# Fitting a nanobody to a DUF433 protein

How does a binder grip a surface that mixes charged groups with greasy ones? This site, on a bacterial DUF433 domain-containing protein, sets arginines, carboxylates, tyrosines and prolines beside helices bearing small side chains. Binding buries some of these groups, and each polar group that gives up water needs a partner in return.

The target sequence: MDEQELIERYIDLETDRYPGGRADARLREYGVPVWALIGQLRALDGNVDELARDYELPREAVEAALGYYRCNKEYIDARLLLNSA

The starting nanobody: QVQLVESGGGLVQAGGSLRLSCAASRSDVNLLDMGWYRQAPGKQRELVADINNRGETAYADSVKGRFTIARDNAKNTAYLQMNSLKPEDTAVYYCNALEFAGFIKNLWGQGTQVTVSS

Structure prediction before any mutation:
Amino acid sequence: MDEQELIERYIDLETDRYPGGRADARLREYGVPVWALIGQLRALDGNVDELARDYELPREAVEAALGYYRCNKEYIDARLLLNSA
Amino acid sequence: QVQLVESGGGLVQAGGSLRLSCAASRSDVNLLDMGWYRQAPGKQRELVADINNRGETAYADSVKGRFTIARDNAKNTAYLQMNSLKPEDTAVYYCNALEFAGFIKNLWGQGTQVTVSS
């Protein structure tokens, strides 16, 4: 499945309803923000399998979040920076 | 471990109202976002409403104007006022919260049934 198909399937792209827009995108059914997954992935040194287990997510959902991050990197990185304030 | 304790579900006639509550089991935790998702039989769980720790809200289009989410940060509790209920709102409603404890934990309640009869 290509990256855009994963994103459309697993990412809630109606981000205008959230105050942070693209920075606040979440997994549709699971409710986890992309920024939260990216932050944890960094703490796990890129271990995608462990990330999926920790959040009890299908591997494809994590891959969708990674694909969304690659397309929206600046927005997600800025959101993560706010957590350290 | 922090748990989310849900209450307020039940059976109501169409046009009626219900108020759901979701309280964290501890007050000394840092909750970022709190909200509700719902799942009807045979359907994917979907967002209903979300509120962040600054009080900013998000709603699914299907509930906008009828449902209101609010929170009391001192009690780590969120409330969902559901007005003008329709049979299509029938679902199990799950409280969701994001806890910050050095990393983000995604917390779920056990769910409460809301049934709207015509």

Numbering runs sequentially along each chain, without an antibody scheme. Every structure and every change in binding here is computed, not measured. Each variant is compared with the parent sequence, meaning the best design so far.

## 1. Position 33

Following Asp33→Glu in CDR1, how does binding compare with the parent sequence? It is predicted to be better. Both acids form a salt bridge with target Arg26, though glutamate also approaches the like charge of target Asp24. Binder Leu47 gains target Tyr18, while binder Asp50 loses its bridge to Arg26. The extra methylene may let the carboxylate meet the arginine more comfortably. Glu33 is carried forward.

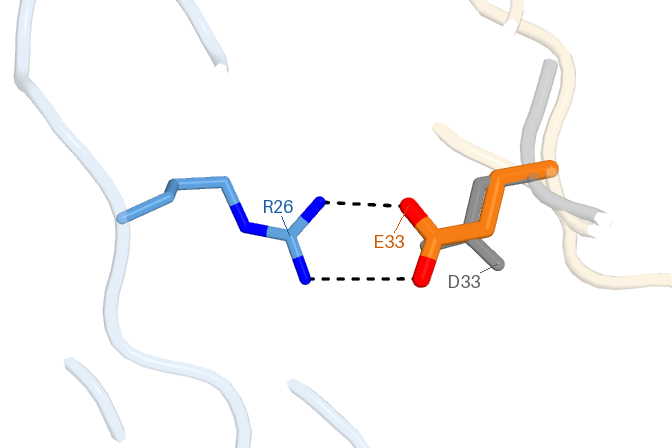
Asp33→Glu beside target Arg26, with the old side chain gray, the new one orange and target residues blue. Here and below, any dashes link polar atoms that lie close in one sampled model; the text goes by what most predictions agree on, which may be fewer bonds.

## 2. Positions 33, 58 and 105

Do Glu33→Asp, Ala58→Tyr and Lys105→Arg compromise binding? Yes, severely, the prediction says. In the parent, Glu33 pairs with target Arg26, Ala58 lies against target Arg17 and Tyr18, and Lys105 has no steady partner. The variant cannot be placed reliably, so we have no new contacts to blame.

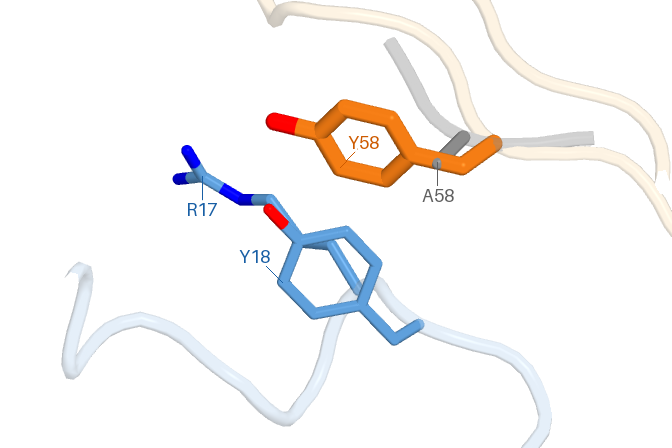
Ala58→Tyr beside target Arg17 and Tyr18.

## 3. Positions 57, 58 and 105

Is the variant with Thr57→Ile, Ala58→Val and Lys105→Arg tighter or looser than its parent? Far looser, as modelled. Val58 keeps alanine's contacts, Ile57 loses threonine's faint touch on target Arg17 and Pro19, and position 105 stays unengaged. Binder Arg54 nears target Arg79, a possible repulsion, but these shifts hardly explain so large a loss.

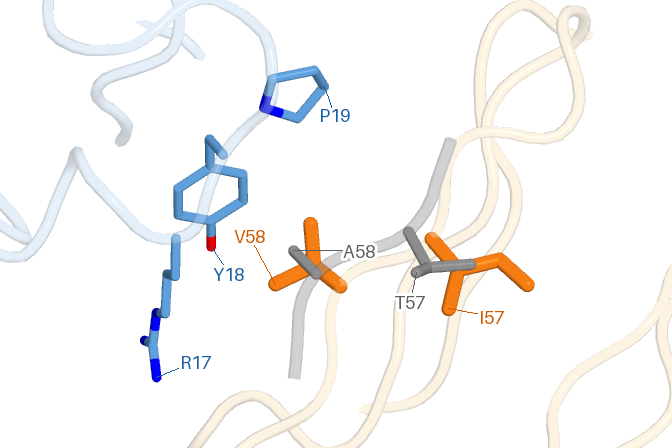
Ala58→Val and Thr57→Ile near target Arg17, Tyr18 and Pro19.

## 4. Position 104

How does the binder fare after Ile104→Glu in CDR3? Its predicted binding is far worse, with no dependable pose. Isoleucine rests on target Trp35 and Ala36 while its backbone hydrogen-bonds to target Tyr55. A carboxylate here would probably shed water without finding a compensating charge.

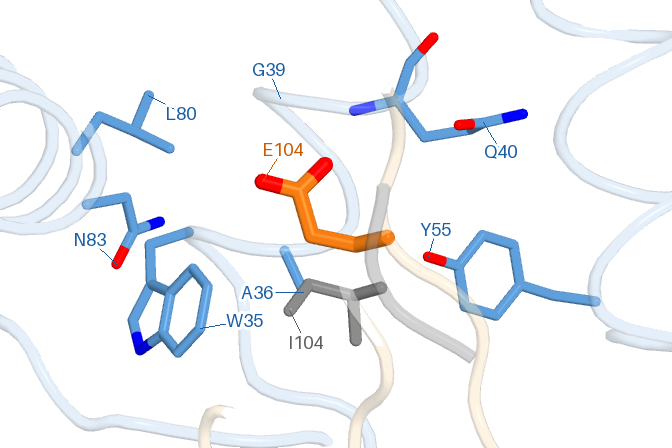
Ile104→Glu among target Trp35, Ala36, Gly39, Gln40 and Tyr55.

## 5. Positions 56, 58 and 98

Can you tell me if Glu56→Tyr, Ala58→Gly and Leu98→Gly weaken binding? They do, greatly, in the model, and no clear complex emerges. The original residues cover target Pro19, the Arg17–Tyr18 pair and Pro33, respectively. Two glycines remove packing surface and loosen the backbone, though the tyrosine could also contribute.

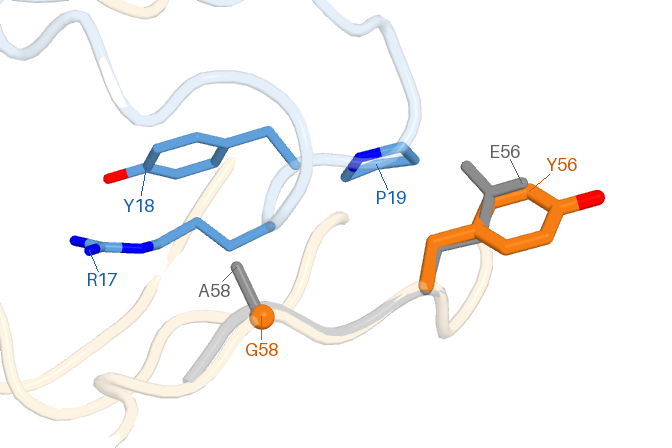
Glu56→Tyr and Ala58→Gly, laid onto the parent's pose, near target Arg17, Tyr18 and Pro19.

## 6. Positions 52, 57 and 106

With Asn52→Arg, Thr57→Val and Asn106→Leu, is the grip tighter or looser? The prediction is much looser. Asn52 only brushes target Pro19, whereas arginine packs there and bridges to target Asp24, but also approaches target Arg79. Leu106 trades a hydrogen bond to the target's Tyr30 backbone and contact with Val32 for packing on Tyr55. Position 57 stays marginal. A new salt bridge evidently does not guarantee a gain.

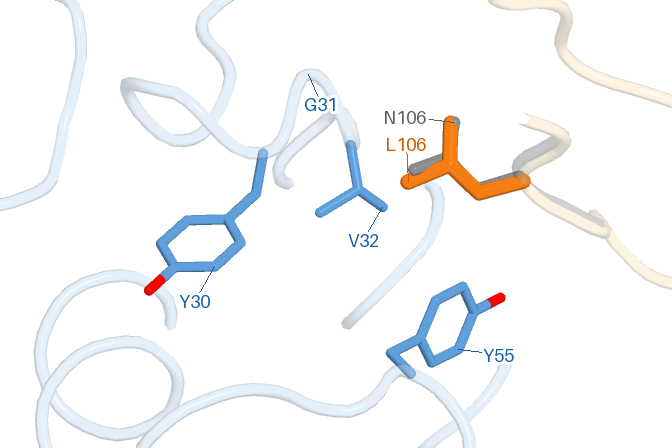
Asn106→Leu beside target Tyr30, Gly31, Val32 and Tyr55.

## 7. Positions 57, 58 and 106

Following Thr57→Phe, Ala58→Leu and Asn106→Arg, how does binding compare? It is computed to be far worse, and the pose is uncertain. All three side chains grow, and arginine brings charge to where asparagine meets the target's Tyr30 backbone and Val32. Crowding or a buried charge could be responsible.

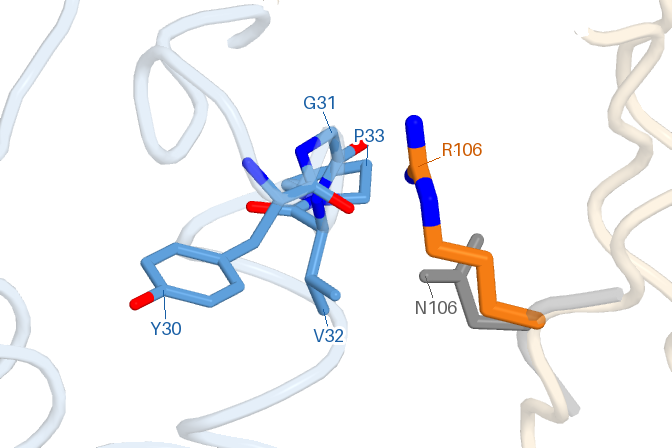
Asn106→Arg, laid onto the parent's pose, near target Tyr30, Gly31, Val32 and Pro33.

## 8. Positions 50, 96 and 106

Do Asp50→Tyr, Asn96→His and Asn106→Leu compromise binding? No, they are predicted to strengthen it. In CDR2, Asp50 merely grazes target Tyr18 and Arg26; tyrosine packs against both and Pro19, and hydrogen-bonds to Arg26. His96 reaches target Gly31, where asparagine had no steady contact. Leu106 gives up the backbone hydrogen bond but covers target Val32 and Tyr55. Broader packing plausibly drives the shared gain, and all three changes enter the parent sequence.

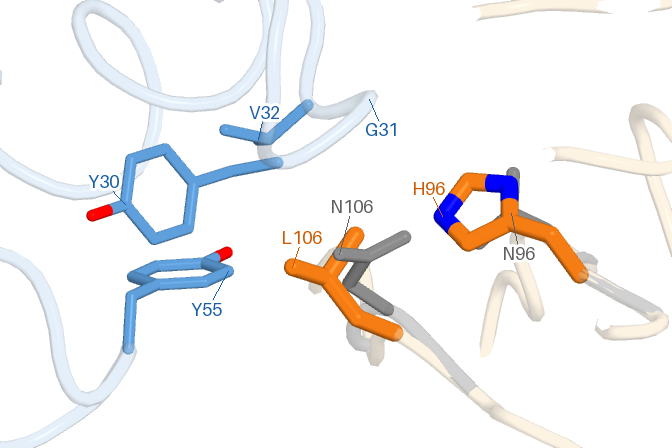
Asn106→Leu and Asn96→His near target Tyr30, Gly31, Val32 and Tyr55.

## 9. Position 58

Relative to this parent, is the Ala58→Tyr variant tighter or looser? Neither; predicted affinity is about the same. Alanine now touches only target Tyr18, and tyrosine adds Arg17. Binder Asp61 gains a salt bridge to Arg17 and binder Tyr37 a hydrogen bond to target Arg26. But binder Tyr50 loses its own bond to Arg26, and Leu47 leaves Tyr18. The exchanges seem to cancel, and Ala58 stays.

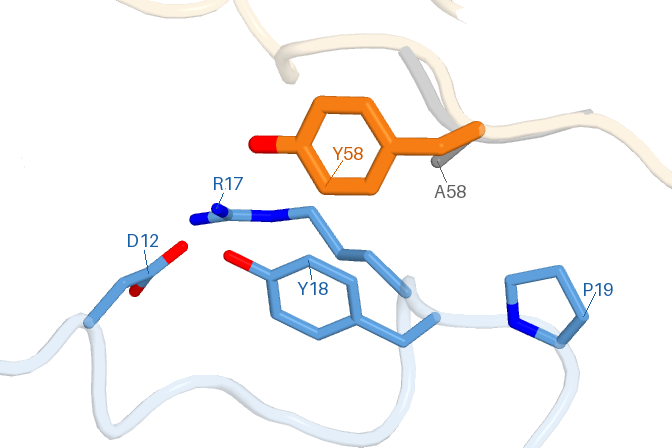
Ala58→Tyr near target Asp12, Arg17, Tyr18 and Pro19.

## 10. Positions 33, 96 and 103

Where do Glu33→Trp, His96→Ser and Phe103→Thr leave the binder? Far below its parent in predicted binding, with no trustworthy pose. In the parent, His96 packs on target Gly31 and Phe103 skims target Gln40. Tryptophan cannot replace the salt bridge from Glu33 to target Arg26, a likely cost, though not one isolated here.

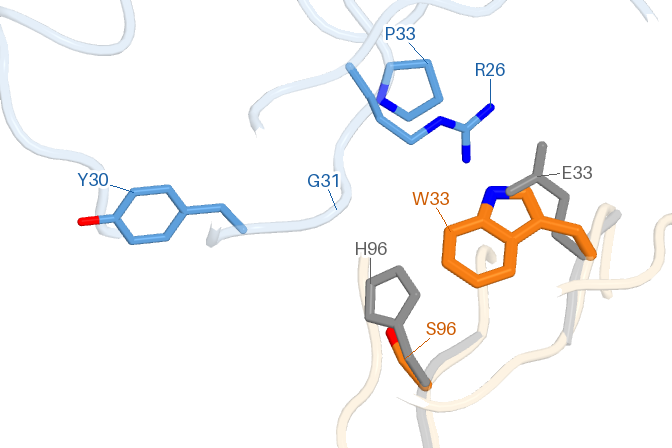
Glu33→Trp and His96→Ser, laid onto the parent's pose, near target Arg26, Tyr30, Gly31 and Pro33.

## 11. Position 33

Does Glu33→Asp alone compromise binding? Yes, the modelled binding is weaker. Aspartate keeps the bridge to target Arg26 and avoids target Asp24, yet binder Tyr50 loses its hydrogen bond to Arg26. With the first variant, this suggests that length matters even when charge is conserved.

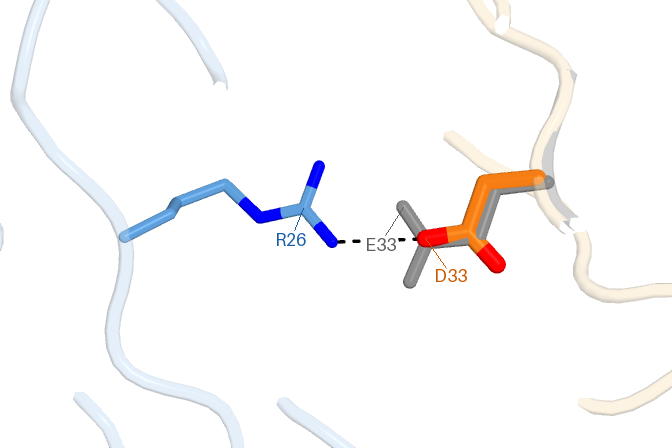
Glu33→Asp beside target Arg26.

## 12. Positions 50, 98 and 103

Do Tyr50→Asp, Leu98→Phe and Phe103→Ile give a tighter or a looser binder? A far looser one, by prediction. Asp50 forms a salt bridge with target Arg26 but abandons the ring's packing on target Tyr18, Pro19 and Arg26. Phe98 adds target Trp35 to Pro33, and Ile103 reaches target Ala43. Meanwhile, binder Arg45 and His96 lose hold of target Glu29 and Gly31, respectively. The lost packing may outweigh the additions.

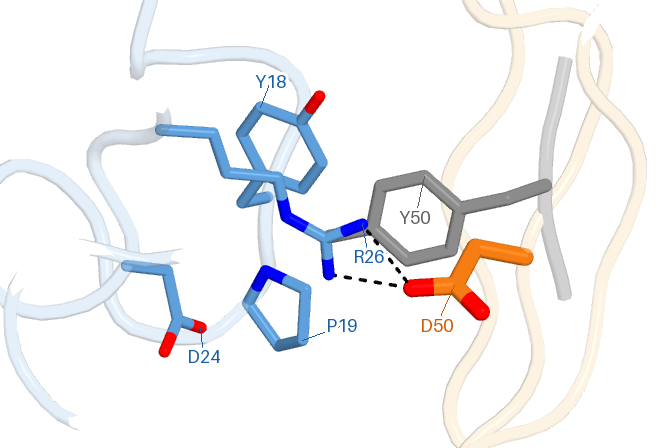
Tyr50→Asp among target Tyr18, Pro19, Asp24 and Arg26.

## 13. Positions 58, 59 and 96

Following Ala58→Tyr, Tyr59→Phe and His96→Asn, how does binding compare? It is predicted to improve. Tyr58 again spans target Arg17 and Tyr18, while Phe59 drops a faint contact with Arg17. Asn96 replaces packing on target Gly31 with a hydrogen bond to its backbone. Binder Tyr37 bonds to that backbone too, packs on target Glu29, and takes over from Tyr50 in bonding to target Arg26. Since Tyr58 alone is neutral, the gain probably needs one or both of its companions. All three are carried forward.

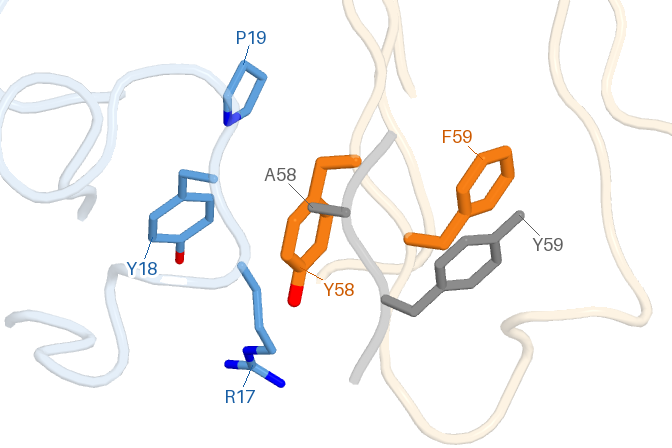
Ala58→Tyr and Tyr59→Phe near target Arg17, Tyr18 and Pro19.

## 14. Positions 54, 58 and 104

Is binding compromised by Arg54→Tyr, Tyr58→Leu and Ile104→Trp? Yes, the computed binding is worse. Tyr54 removes a like-charge approach to target Arg79 and keeps target Leu82 and Asn83, while Leu58 keeps tyrosine's partners. Ile104 sits on target Ala36 and Gly39; tryptophan leaves Ala36 and spreads to Trp35, Gln40, Leu80, Asn83 and Ser84. Yet binder Tyr50 slips off target Tyr18 and Pro19, and Leu47 off Arg26. Perhaps added bulk at one end unseats the other.

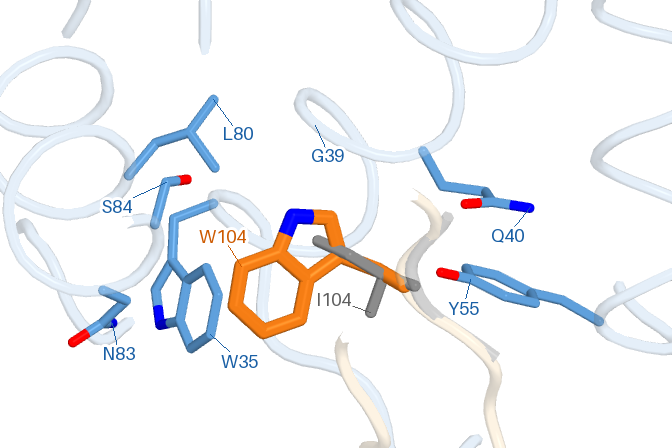
Ile104→Trp among target Trp35, Gly39, Gln40, Tyr55, Leu80, Asn83 and Ser84.

## 15. Positions 50, 98 and 104

Is the variant carrying Tyr50→Asp, Leu98→Phe and Ile104→Gln tighter or looser? It is expected to be far looser, and finds no convincing pose. It removes the ring at 50, enlarges a leucine that now meets target Pro33, Trp35 and Ala36, and makes 104 polar. Any of these could disrupt the packing.

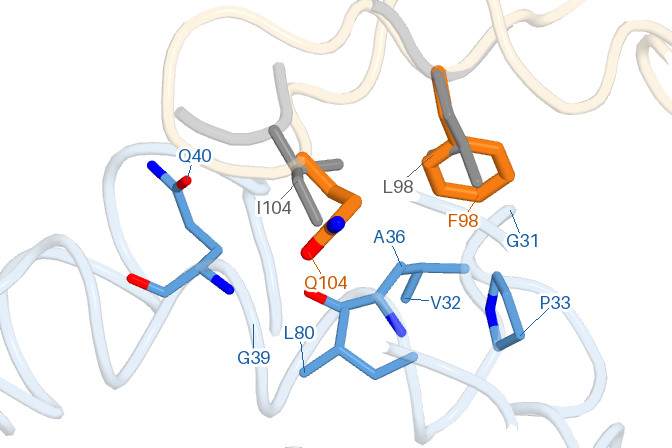
Ile104→Gln and Leu98→Phe, laid onto the parent's pose, near target Pro33, Ala36, Gly39 and Gln40.

## 16. Position 50

After Tyr50→His, how does the binder compare with its parent? Its predicted binding is far worse. Tyrosine covers target Tyr18, Pro19 and Arg26, whereas histidine only grazes Arg26. Binder Tyr37 loses Arg26 and target Glu29, and binder Arg45 loses its bond to the Glu29 backbone. The smaller, more polar ring seems unable to fill this space.

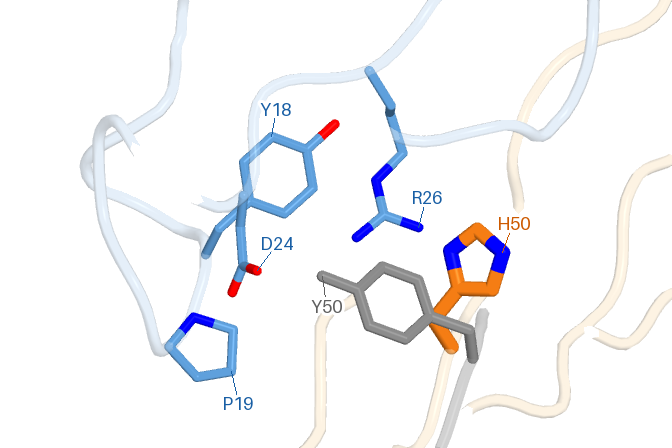
Tyr50→His among target Tyr18, Pro19, Asp24 and Arg26.

## 17. Position 104

Does Ile104→Thr compromise binding? Yes, heavily, according to the model. Threonine keeps target Ala36 and the backbone bond to target Tyr55, but loses packing on Gly39 and the backbone bond to Gln40. Binder Tyr37, Gln44 and Arg54 also lose hydrogen bonds. Both residues are β-branched, so isoleucine's larger nonpolar surface is probably what counts.

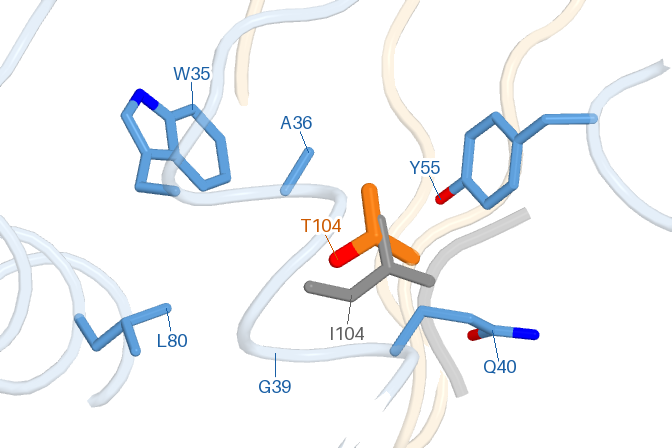
Ile104→Thr among target Trp35, Ala36, Gly39, Gln40 and Tyr55.

## 18. Positions 33, 58 and 98

With Glu33→Phe, Tyr58→Ser and Leu98→Val, is binding tighter or looser? Much looser in the prediction, with the pose unresolved. The binder loses its acid facing target Arg26 and shrinks two packing residues, so several causes are plausible.

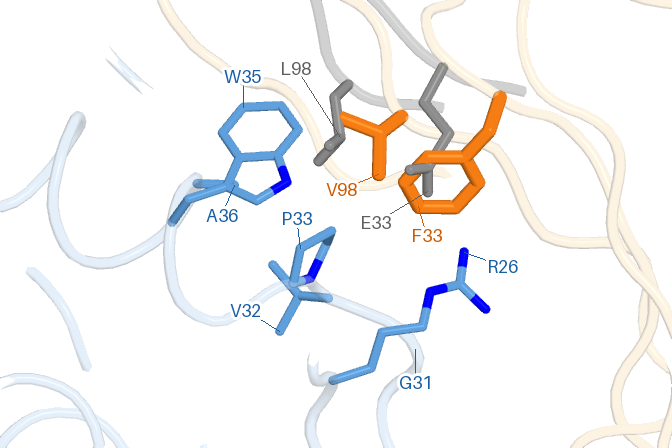
Glu33→Phe and Leu98→Val near target Arg26, Pro33, Trp35 and Ala36.

## 19. Positions 33, 50 and 57

Following Glu33→Asp, Tyr50→Asp and Thr57→Ile, how does binding compare? It is predicted to be far worse, without a reliable pose. Thr57 only skims target Pro19, but the other two positions both engage target Arg26. Shortening the acid and removing the ring probably undermine that arrangement.

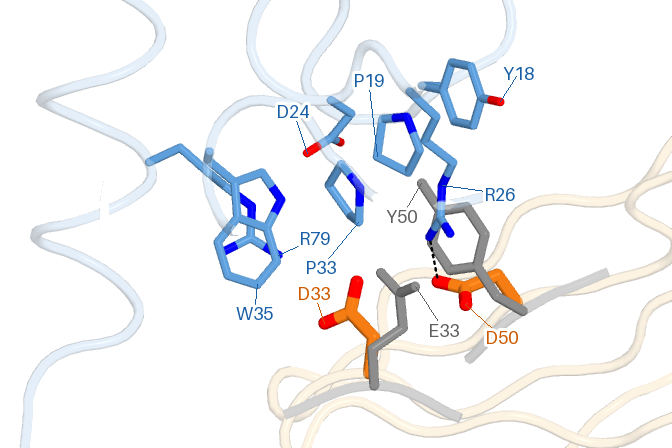
Glu33→Asp and Tyr50→Asp near target Tyr18, Pro19, Asp24 and Arg26.

## What the target wants

The best design is variant 13: QVQLVESGGGLVQAGGSLRLSCAASRSDVNLLEMGWYRQAPGKQRELVAYINNRGETYFADSVKGRFTIARDNAKNTAYLQMNSLKPEDTAVYYCNALEFAGFIKLLWGQGTQVTVSS

It differs from the start by Asp33→Glu, Asp50→Tyr, Ala58→Tyr, Tyr59→Phe and Asn106→Leu. Its interface is modelled with confidence, and its predicted binding is far better than the starting nanobody's.

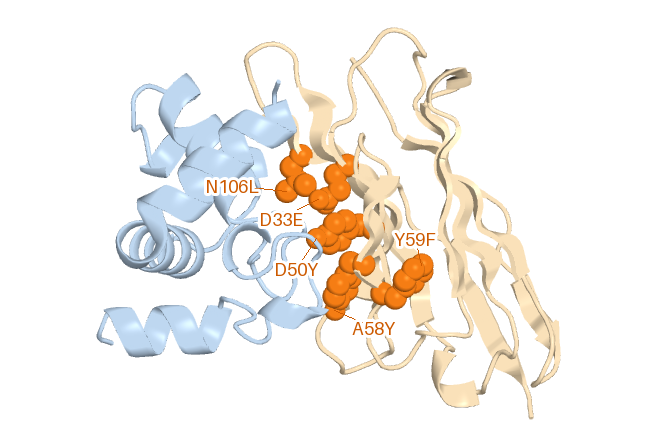
The final complex, with the target pale blue, the binder pale orange and side chains that differ from the start as orange spheres.

The predictions favor surrounding target Arg26 with a long acid at binder position 33 and a tyrosine at 50 that also covers target Tyr18 and Pro19. Against the target's helical surface, they favor a sizeable aliphatic residue, isoleucine, at 104. Single changes support these choices.

Other preferences rest on combined changes: Leu98 over target Pro33, Trp35 and Ala36, Leu106 against target Gly31 and Tyr55, Asn96 at the Gly31 backbone, and Tyr58 on target Arg17 and Tyr18. Framework residues Tyr37, Gln44, Arg45 and Trp108, never varied here, hold the target's Glu29–Gly31 loop.

The predictions argue against shortening or removing the acid at 33, putting a smaller polar residue at 50, and making 104 polar or charged. They also discourage adding a salt bridge or a large ring at the expense of packing elsewhere.